Computational redesign of a three-helix minibinder against a bacterial GrpB family protein

The chosen site on this target, a GrpB family protein from bacteria, poses a mixed chemical problem. One part is a helix with small and branched apolar side chains, another is a strand surface rich in tryptophan, phenylalanine and proline, and between and around them lie acidic and basic residues. A binder must cover the greasy surfaces without stranding charge, and must answer the charged groups with suitable partners. The starting binder was a 65-residue chain of three helices. Everything reported here, structures and binding effects alike, was computed and not measured, so whether any of these designs binds in reality is unknown.

Target sequence: METLEAKIARVVKEEVAVVPYDPRWPAMFAEERRHLLSCLPHDLVGRIEHFGSTAVPGLAAKPIVDILVEVTSLDATRQRIVPILEAQGYDYFWRPSWGDDTPPFYAWFIKRDMNGDRTHHIHMVEAHFEHWDRLKFRDYLIAHPDVAREYGELKLRLSHAHHDDRVSYTAAKGDFIKRVTGKAKGERTPP
Starting binder sequence: GSFADYLSDEEKEEYIKAMRVMYKALSKKEEKTFQKKINKAEKKGDKKKVIYLYDYILYLLVINE

In silico complex, binder last:
Amino acid sequence: METLEAKIARVVKEEVAVVPYDPRWPAMFAEERRHLLSCLPHDLVGRIEHFGSTAVPGLAAKPIVDILVEVTSLDATRQRIVPILEAQGYDYFWRPSWGDDTPPFYAWFIKRDMNGDRTHHIHMVEAHFEHWDRLKFRDYLIAHPDVAREYGELKLRLSHAHHDDRVSYTAAKGDFIKRVTGKAKGERTPP
Amino acid sequence: GSFADYLSDEEKEEYIKAMRVMYKALSKKEEKTFQKKINKAEKKGDKKKVIYLYDYILYLLVINE
């Protein structure tokens, strides 16, 4: 049984580079969605959505398919879902939820291929989590390829400018995401 | 509540100890940013804040994107 310390030490060594869009990413999502539905308790699982940069056609991204899963309870997820996925070799991180000055905290899993390379990141959150707004960001980028290209170029520029400062990179990227998500929700331009 | 609210003090210490391995993956600039904040929280005995800071580092290193 691997300790939390050993799992963290292993996971933080893994480097993943941005690559051009791969048209296989939607199929990888669909396959994982089918797998999750085949083995997880249906009373706990609602929406299963492809999100993040791999969900936007043409957008360069790290080749890790991000999946957002609606669960009825994070506590029930820890008790009933985590053992199922860990038995299949997924890496699990239980993150704090609730709190004024923390990022969204949820159940998070890494799925790997036979070589040990990450293929999917699975984020399990409850229905009221802010992460569901990430779907509006996704849909906006799909509908506005010029904005998606701007985002891809921004990420590359920030990566070079802040190669040793992921805090600044994440903050600047976050400003873009917040602004575009606001447009998608109609906060500046009513639909 | 937060995840930290459900942990005993002993469990918080074990979590914090495990999460310290992430410093090896930080740049020196990043390390300076977090070391000052973590030291301040530890001096106050604020284990919830320490856990939050380590979770944010995990986000930056592993989850980010």
């Amino acid at each position: 049984m691997e300790t939390l310390e050993a799992k963290i030490a292993r996971v933080v060594k893994e480097e993943v580079a941005v690559v051009p869009y791969d048209p296989r990413w939607p199929a990888m999502f669909a396959e994982e969605r089918r797998h999750l539905l085949s083995c997880l308790p249906h009373d706990l699982v609602g929406r299963i959505e492809h999100f993040g940069s791999t969900a936007v056609p043409g957008l360069a991204a790290k080749p890790i398919v991000d999946i957002l899963v609606e669960v009825t309870s994070l506590d029930a997820t820890r008790q009933r879902i985590v053992p199922i996925l860990e038995a299949q070799g997924y890496d699990y991180f239980w993150r704090p939820s609730w709190g004024d000055d923390t990022p969204p905290f949820y159940a998070w899993f890494i799925k790997r291929d036979m070589n040990g390379d990450r293929t999917h990141h699975i984020h399990m959150v409850e229905a009221h989590f802010e992460h569901w707004d990430r779907l509006k960001f996704r849909d906006y980028l799909i509908a506005h390829p010029d904005v998606a290209r701007e985002y891809g170029e921004l990420k590359l520029r920030l990566s070079h400018a802040h190669h040793d400062d992921r805090v600044s990179y994440t903050a600047a990227k976050g400003d873009f995401i917040k602004r575009v998500t606001g447009k998608a929700k109609g906060e500046r331009t009513p639909p | 509540g937060s995840f930290a609210d459900y942990l005993s003090d002993e469990e918080k210490e074990e979590y914090i100890k495990a999460m310290r391995v992430m410093y090896k993956a930080l740049s020196k600039k990043e390390e300076k940013t977090f070391q000052k904040k973590i030291n301040k929280a530890e001096k106050k005995g604020d284990k919830k804040k320490v856990i939050y800071l380590y979770d944010y580092i995990l986000y930056l290193l592993v989850i980010n994107e």

Each candidate below carried one or more edits to the best design so far, called the parent.

1. The first candidate combined Val21Arg, Val62Ile and Glu65Phe. In the parent, binder Val21 on helix 1 lay against target Glu5, Ile8 and Ala9. Val62, near the end of helix 3, covered Val11, Val12 and Trp108, and its backbone hydrogen-bonded to Arg118. Glu65, at the chain end, formed a salt bridge with Lys155. Introduced into the binder, the three edits gave a predicted affinity that was badly compromised, and the parent was kept. The model did not place the variant reliably, so its new contacts are unknown. A likely factor is the charge that Arg21 would bring to a spot lined partly by Ile8 and Ala9.

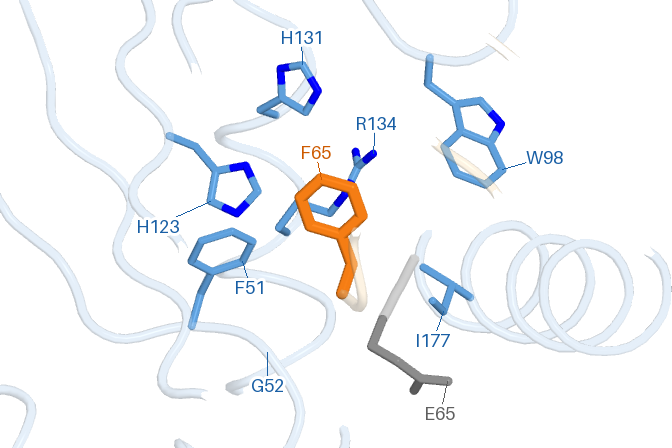
Close-up of Glu65Phe, with the old side chain in gray, the new one in orange and target residues, including Trp98, His123 and Arg134, in blue. Here and below, any dashes link polar atoms that lie close in one sampled model; only those that persist from model to model count as bonds in the text.

2. The next candidate carried Val21His, Ala25Met, Glu30Lys and Glu65Val. Val21 and Glu65 had the contacts already described. Ala25 on helix 1 touched target Val12, and its backbone hydrogen-bonded to Arg166. Glu30 on helix 2 lay against Asp164, Asp165 and Arg166, with a salt bridge to Arg166 and a hydrogen bond to that residue's backbone. The variant showed much poorer predicted binding, and the parent stayed. No dependable new contacts could be read. Lys30 would have set a positive charge beside Arg166, a plausible contributor among four simultaneous edits.

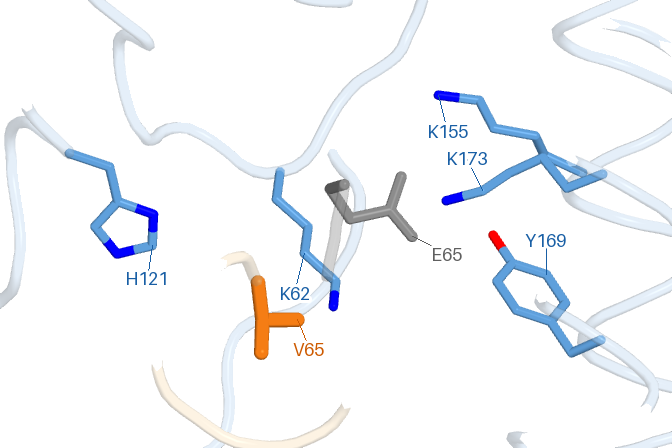
Close-up of Glu65Val, with the variant laid onto the earlier design's pose, near target Lys155, Tyr169 and Lys173.

3. This candidate combined Phe3Leu, Tyr6Leu and Ile63Arg. Phe3, in the N-terminal loop, packed against target Trp94, while Tyr6 had no lasting contact. Ile63, late in helix 3, covered Arg95 and Trp108. Predicted binding by the variant trailed that of the parent by a wide margin, and none of the edits was retained. The modelled pose was too uncertain to assign new contacts. Arg63 would have exchanged an apolar side chain for a positive one next to Arg95, which probably did not help.

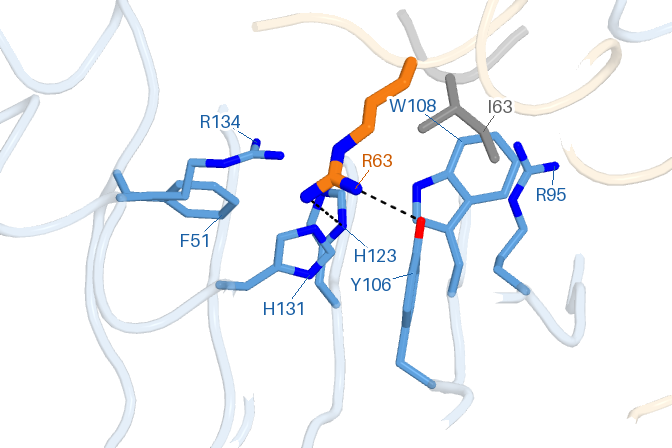
Close-up of Ile63Arg near target Arg95, Trp108 and Arg134.

4. Glu30Gln, Tyr59Gln and Ile63Tyr were tried together. Glu30 held its salt bridge with target Arg166, Tyr59 on helix 3 made only marginal contact with Arg95 and Thr170, and Ile63 rested on Arg95 and Trp108. Given these edits, the variant was expected to fall far short of the parent in binding the target, and the parent was unchanged. Its interface could not be resolved with confidence. Gln30 is polar but uncharged, so it could not have kept the salt bridge; how much each edit cost remains open.

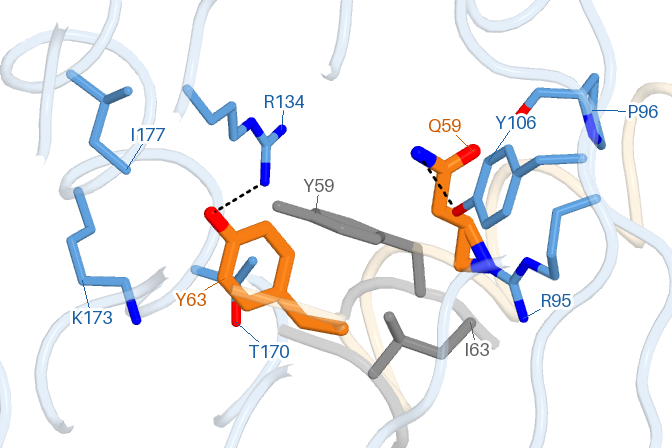
Close-up of Ile63Tyr and Tyr59Gln near target Arg95, Pro96 and Thr170.

5. Here the edits were Ser27Gly, Lys29Arg, Leu60Val and Val62Ile. Ser27, in the loop between helices 1 and 2, hydrogen-bonded to the backbone of target Asp164. Lys29 formed a salt bridge with Asp165. Leu60 on helix 3 packed on Arg166, Val167 and Thr170, and Val62 covered Val11, Val12 and Trp108. Predicted affinity was flagged as sharply down, and the parent was retained. The new contacts were left undefined. Three of the edits were chemically mild, but Gly27 has no side chain with which to reach Asp164, which may have mattered.

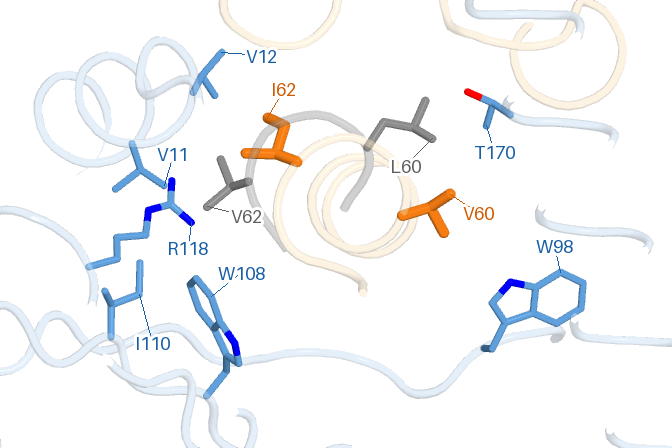
Close-up of Val62Ile and Leu60Val near target Val11, Val12, Trp108 and Thr170.

6. Gly1His and Val62Glu made up this candidate. Gly1, at the start of the chain, had no steady partner on the target, whereas Val62 sat on the apolar patch of Val11, Val12 and Trp108. Introduced into the binder, the pair gave a predicted affinity that was compromised, and the parent was kept. No trustworthy placement was obtained for either new side chain. Glu62 would have put a negative charge against that apolar patch, a probable reason for the loss.

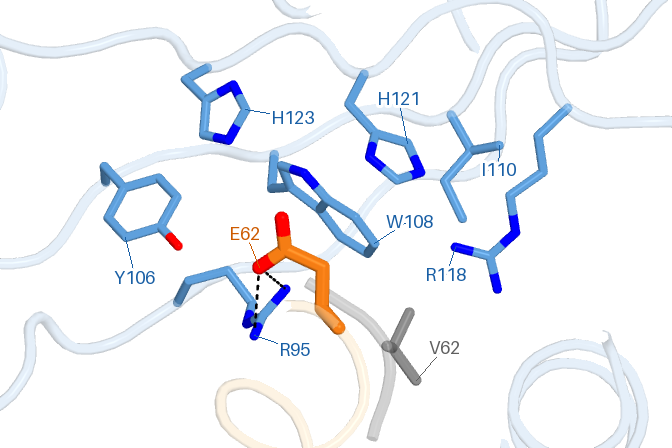
Close-up of Val62Glu near target Trp108, Arg118 and His121.

7. This candidate carried Glu30Ala, Tyr59Phe and Leu61Phe. Glu30 was paired with target Arg166, Tyr59 touched Arg95 and Thr170 only lightly, and Leu61 on helix 3 packed on Val12. The variant showed far poorer predicted binding, and the parent remained in place. Its contacts could not be assigned. Ala30 would have left Arg166 without its charged partner, a likely though unisolated part of the result.

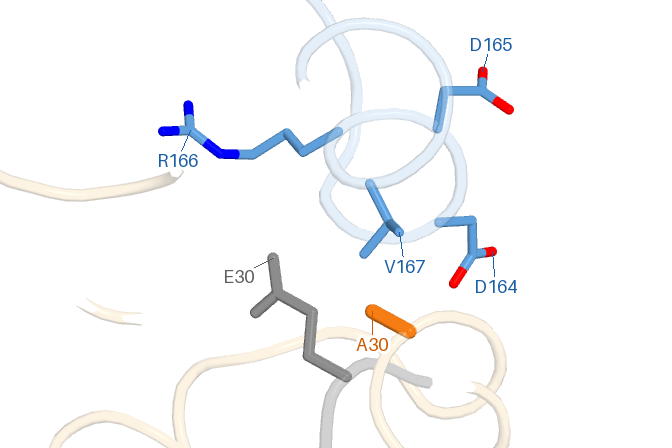
Close-up of Glu30Ala near target Asp164, Asp165 and Arg166.

8. Leu7Ile, Tyr52Leu and Leu58Phe were introduced together. Leu7, in the N-terminal loop, had no steady contact; Tyr52 on helix 3 lay against target Asp101; and Leu58, further along that helix, packed on Phe93. Predicted binding by the variant surpassed that of the parent, and all three edits were carried forward. Ile7 now met Trp94, Leu52 moved to Pro96, and Phe58 covered Phe93, Arg95 and Trp108. Backbone hydrogen bonds from Asn64 to Lys62 and from Glu65 to Lys173 also appeared, while Tyr15 lost Leu4. Broader apolar and aromatic contact probably contributed, but the edits were not separated.

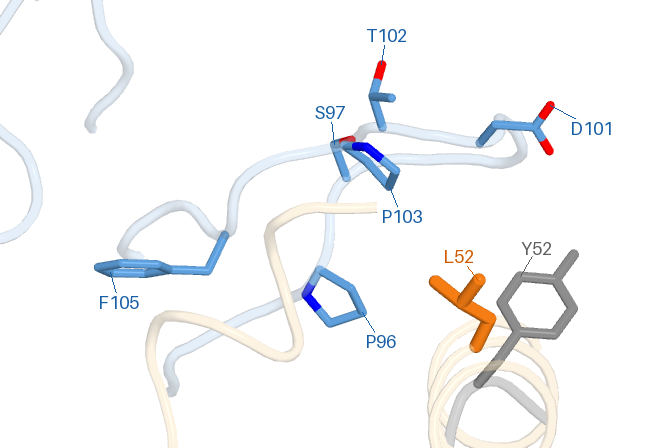
Close-up of Tyr52Leu near target Pro96, Asp101 and Pro103.

9. On this new parent, the edits were Tyr6Met, Met22Arg and Phe58Ser. Tyr6 now packed on target Pro104, Met22 on helix 1 touched Ile8 and Val12, and Phe58 covered Phe93, Arg95 and Trp108. Given these edits, the variant was expected to fall far short of the parent in binding the target, and none was kept. The pose was not reliable enough to describe. Arg22 and Ser58 would both have put polar groups where apolar ones had met apolar target residues, a plausible cause.

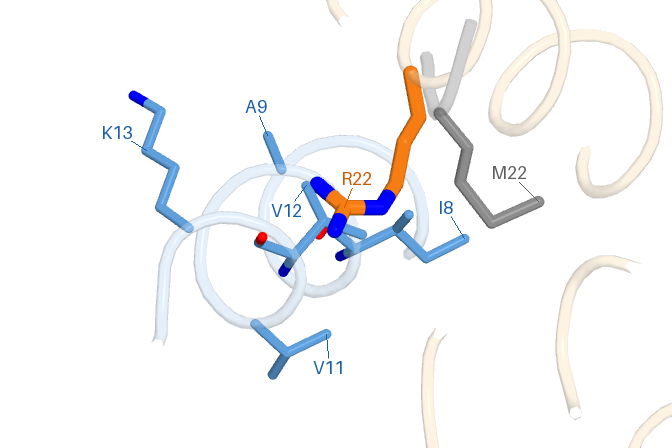
Close-up of Met22Arg, with the variant laid onto the earlier design's pose, near target Ile8, Val11 and Val12.

10. Phe3Met, Phe34Asp and Tyr59Phe formed the next candidate. Phe3 packed on target Trp94, Pro96 and Phe105, Phe34 on helix 2 met Val167, and Tyr59 lay against Thr170. Predicted affinity was flagged as strongly down, and the parent was retained. New contacts could not be established. Asp34 would have faced apolar Val167 with a negative charge, which may explain part of the drop.

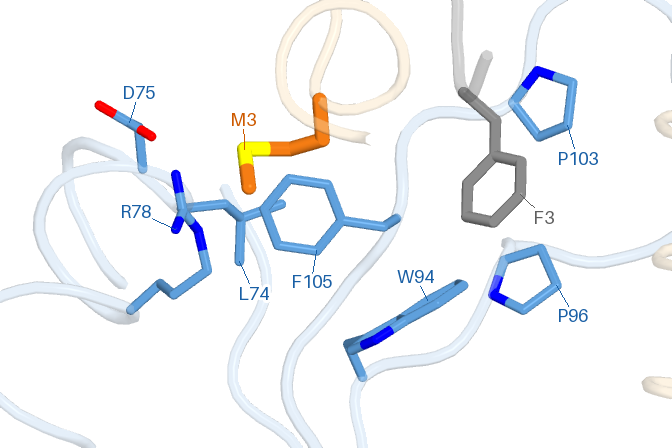
Close-up of Phe3Met, with the variant laid onto the earlier design's pose, near target Trp94, Pro96 and Phe105.

11. This candidate joined Ala18Ile, Glu30Ala and Ile63Ser. Ala18 on helix 1 packed on target Leu4 and Glu5, Glu30 kept its salt bridge with Arg166, and Ile63 covered Arg95 and Trp108. Introduced into the binder, the edits gave a predicted affinity that was severely compromised, so the parent stood. The model offered no firm view of the altered interface. Ser63, small and polar, would have covered Trp108 poorly, one possible contribution among three.

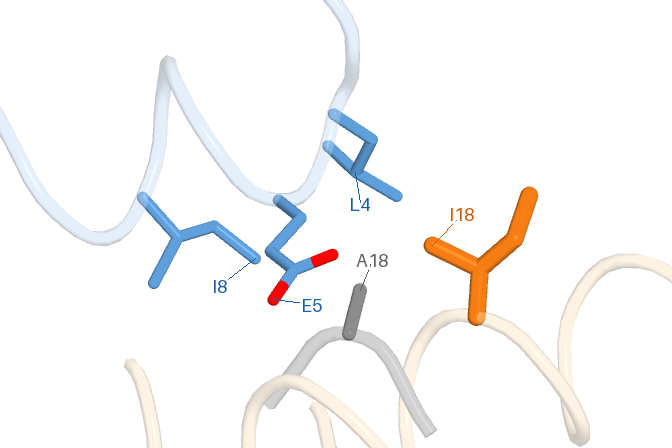
Close-up of Ala18Ile near target Leu4, Glu5 and Ile8.

12. Val21Asp, Ser27Arg and Glu65Leu were combined. Val21 packed on target Glu5 and Ala9, and Ser27 hydrogen-bonded to the backbone of Asp164. Glu65 made a backbone hydrogen bond to Lys173 but sat close to the like charge of Asp66. The variant showed much poorer predicted binding, and the parent was kept. Where the new side chains settled was unclear. Asp21 would have replaced an apolar group with a charged one, and a negative one near Glu5, a likely handicap.

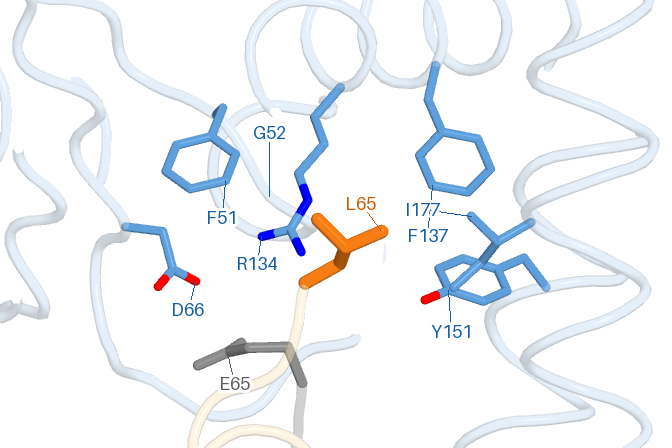
Close-up of Glu65Leu near target Asp66, Arg134 and Tyr151.

13. The edits here were Ser2Ala, Tyr6Phe, Tyr59Ser and Asn64Tyr. Ser2 grazed target Pro103 and Pro104, Tyr6 packed on Pro104, and Tyr59 lay on Thr170. Asn64, in the C-terminal loop, touched Tyr169, hydrogen-bonded to Thr170 and made a backbone hydrogen bond to Lys62. Predicted binding by the variant trailed that of the parent, which was retained. Ala2 and Phe6 had no steady contact, Ser59 hydrogen-bonded to Arg95, and Tyr64 packed on Val16, Lys62, Ile64 and Arg118. These gains apparently did not repay the lost contacts.

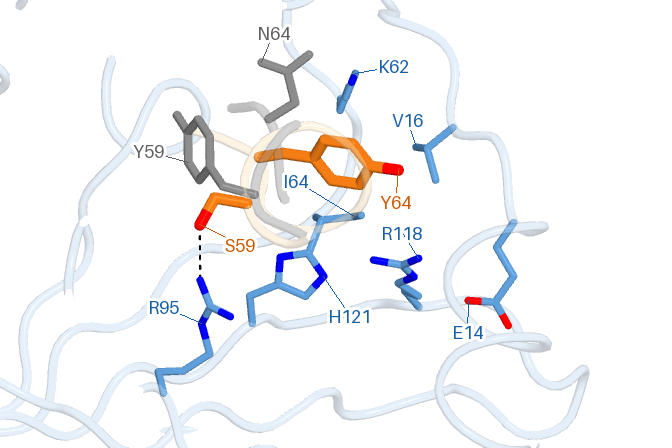
Close-up of Asn64Tyr and Tyr59Ser near target Val16, Lys62, Arg95 and Arg118.

14. Ile7Phe and Tyr56Leu were tried together. Ile7 packed on target Trp94, and Tyr56 on helix 3 on Trp98 and Thr170. Given these edits, the variant was expected to surpass the parent in binding the target, and both were carried forward. Phe7 reached Phe105 as well as Trp94, while Leu56 kept only Trp98. Elsewhere, Leu52 gained Trp98 and Ser27 gained His163. Ser27 lost its hydrogen bond to Asp164, Lys29 exchanged its salt bridge with Asp165 for packing on Asp164, and Glu30 lost its hydrogen bond to the Arg166 backbone. Added contact with the aromatic surface may have outweighed these polar losses.

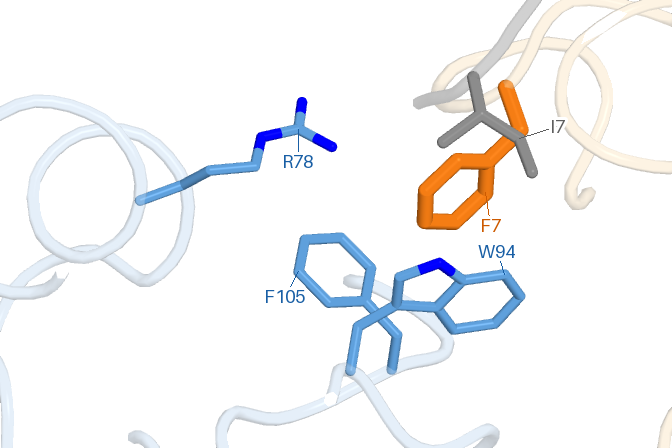
Close-up of Ile7Phe near target Arg78, Trp94 and Phe105.

15. This candidate carried Phe7Met, Ile51Met, Leu52Ile and Glu65Gln. Phe7 packed on target Trp94 and Phe105, Ile51 on helix 3 on Trp94 and Pro96, and Leu52 on Pro96 and Trp98. Glu65 hydrogen-bonded to His121 and, through its backbone, to Lys173. Predicted affinity was flagged as down, and the parent was kept. Met7 held only Trp94, Met51 and Ile52 had no steady contact, and Gln65 made only slight contact with Tyr169 and Lys173. Ser27 and Lys29 regained their bonds to Asp164 and Asp165, but the lost apolar contact probably cost more.

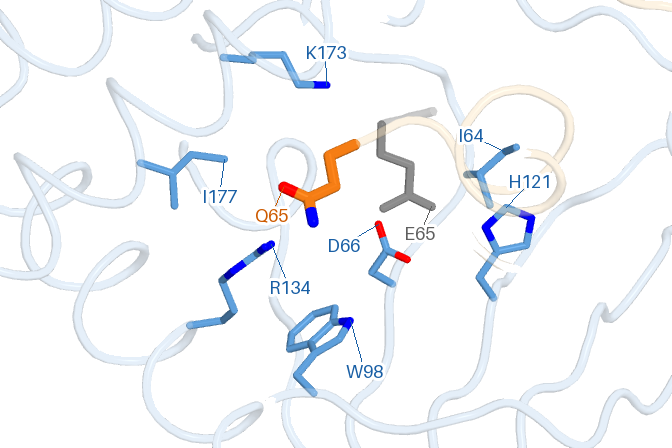
Close-up of Glu65Gln near target Asp66, His121 and Lys173.

16. Phe7Ile, Lys12Gln, Ile63Val and Asn64Asp were introduced together. Phe7 packed on target Trp94 and Phe105, Lys12 on helix 1 touched nothing steadily, and Ile63 covered Arg95 and Trp108. Asn64 hydrogen-bonded to Lys173 and, through its backbone, to Lys62. Introduced into the binder, the four edits gave a predicted affinity that was improved, and all were carried forward. Ile7 and Val63 kept their predecessors' partners, Gln12 remained without one, and Asp64 formed a salt bridge with Lys173. Glu65 lost His121. The new charge pair is the clearest candidate for the gain, though it was not tested alone.

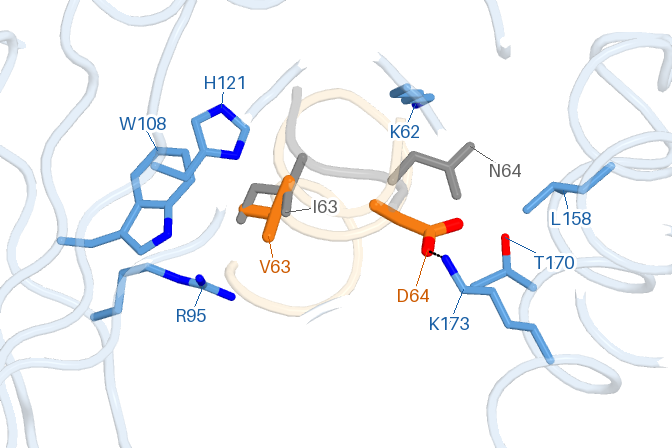
Close-up of Asn64Asp and Ile63Val near target Arg95, Trp108 and Lys173.

This last candidate was the overall best, and it was predicted to bind far better than the starting design. It differed from the start by Leu7Ile, Lys12Gln, Tyr52Leu, Tyr56Leu, Leu58Phe, Ile63Val and Asn64Asp.

Final binder sequence: GSFADYISDEEQEEYIKAMRVMYKALSKKEEKTFQKKINKAEKKGDKKKVILLYDLIFYLLVVDE

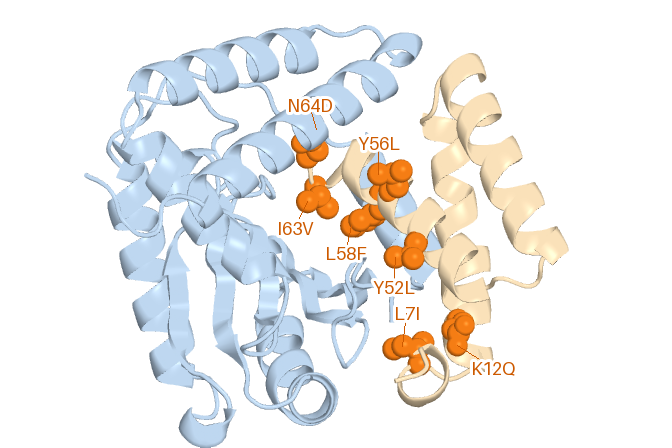
The whole final complex, with the target in pale blue, the binder in pale orange and the side chains that differ from the start as orange spheres.

What this target wants from a binder, as far as the predictions favor anything, is apolar cover with charge placed only where it has a partner. Along the target's Ile8 and Val12 helix, binder positions 18, 21, 22, 25, 61 and 62 carried the contact with apolar side chains. Every set that put a polar or charged residue at 21, 22 or 62 lost, but so did sets with Ile18, Met25, Phe61 or Ile62, so added bulk is not a safe substitute.

Against target Trp94, Pro96, Trp98 and Phe105, the predictions favor Phe3, Ile51, Leu52 and Leu56, with isoleucine or phenylalanine at position 7. Phe58 suits Phe93 and Trp108, and a branched apolar residue suits position 63, where arginine, tyrosine and serine all appeared in losing sets.

Charge matters at the edges. Glu30 faces Arg166, and lysine, glutamine and alanine there all came with large predicted losses. Asp64 pairs with Lys173. Glu65 is best left alone, since all four of its replacements sat in losing sets, although its own contacts shifted between models. What to avoid is unpartnered charge on the apolar patches, like charges beside Glu5, Arg95 or Arg166, and the loss of Glu30. Because edits were always made in groups, these lessons describe patterns, not the proven effect of any single residue.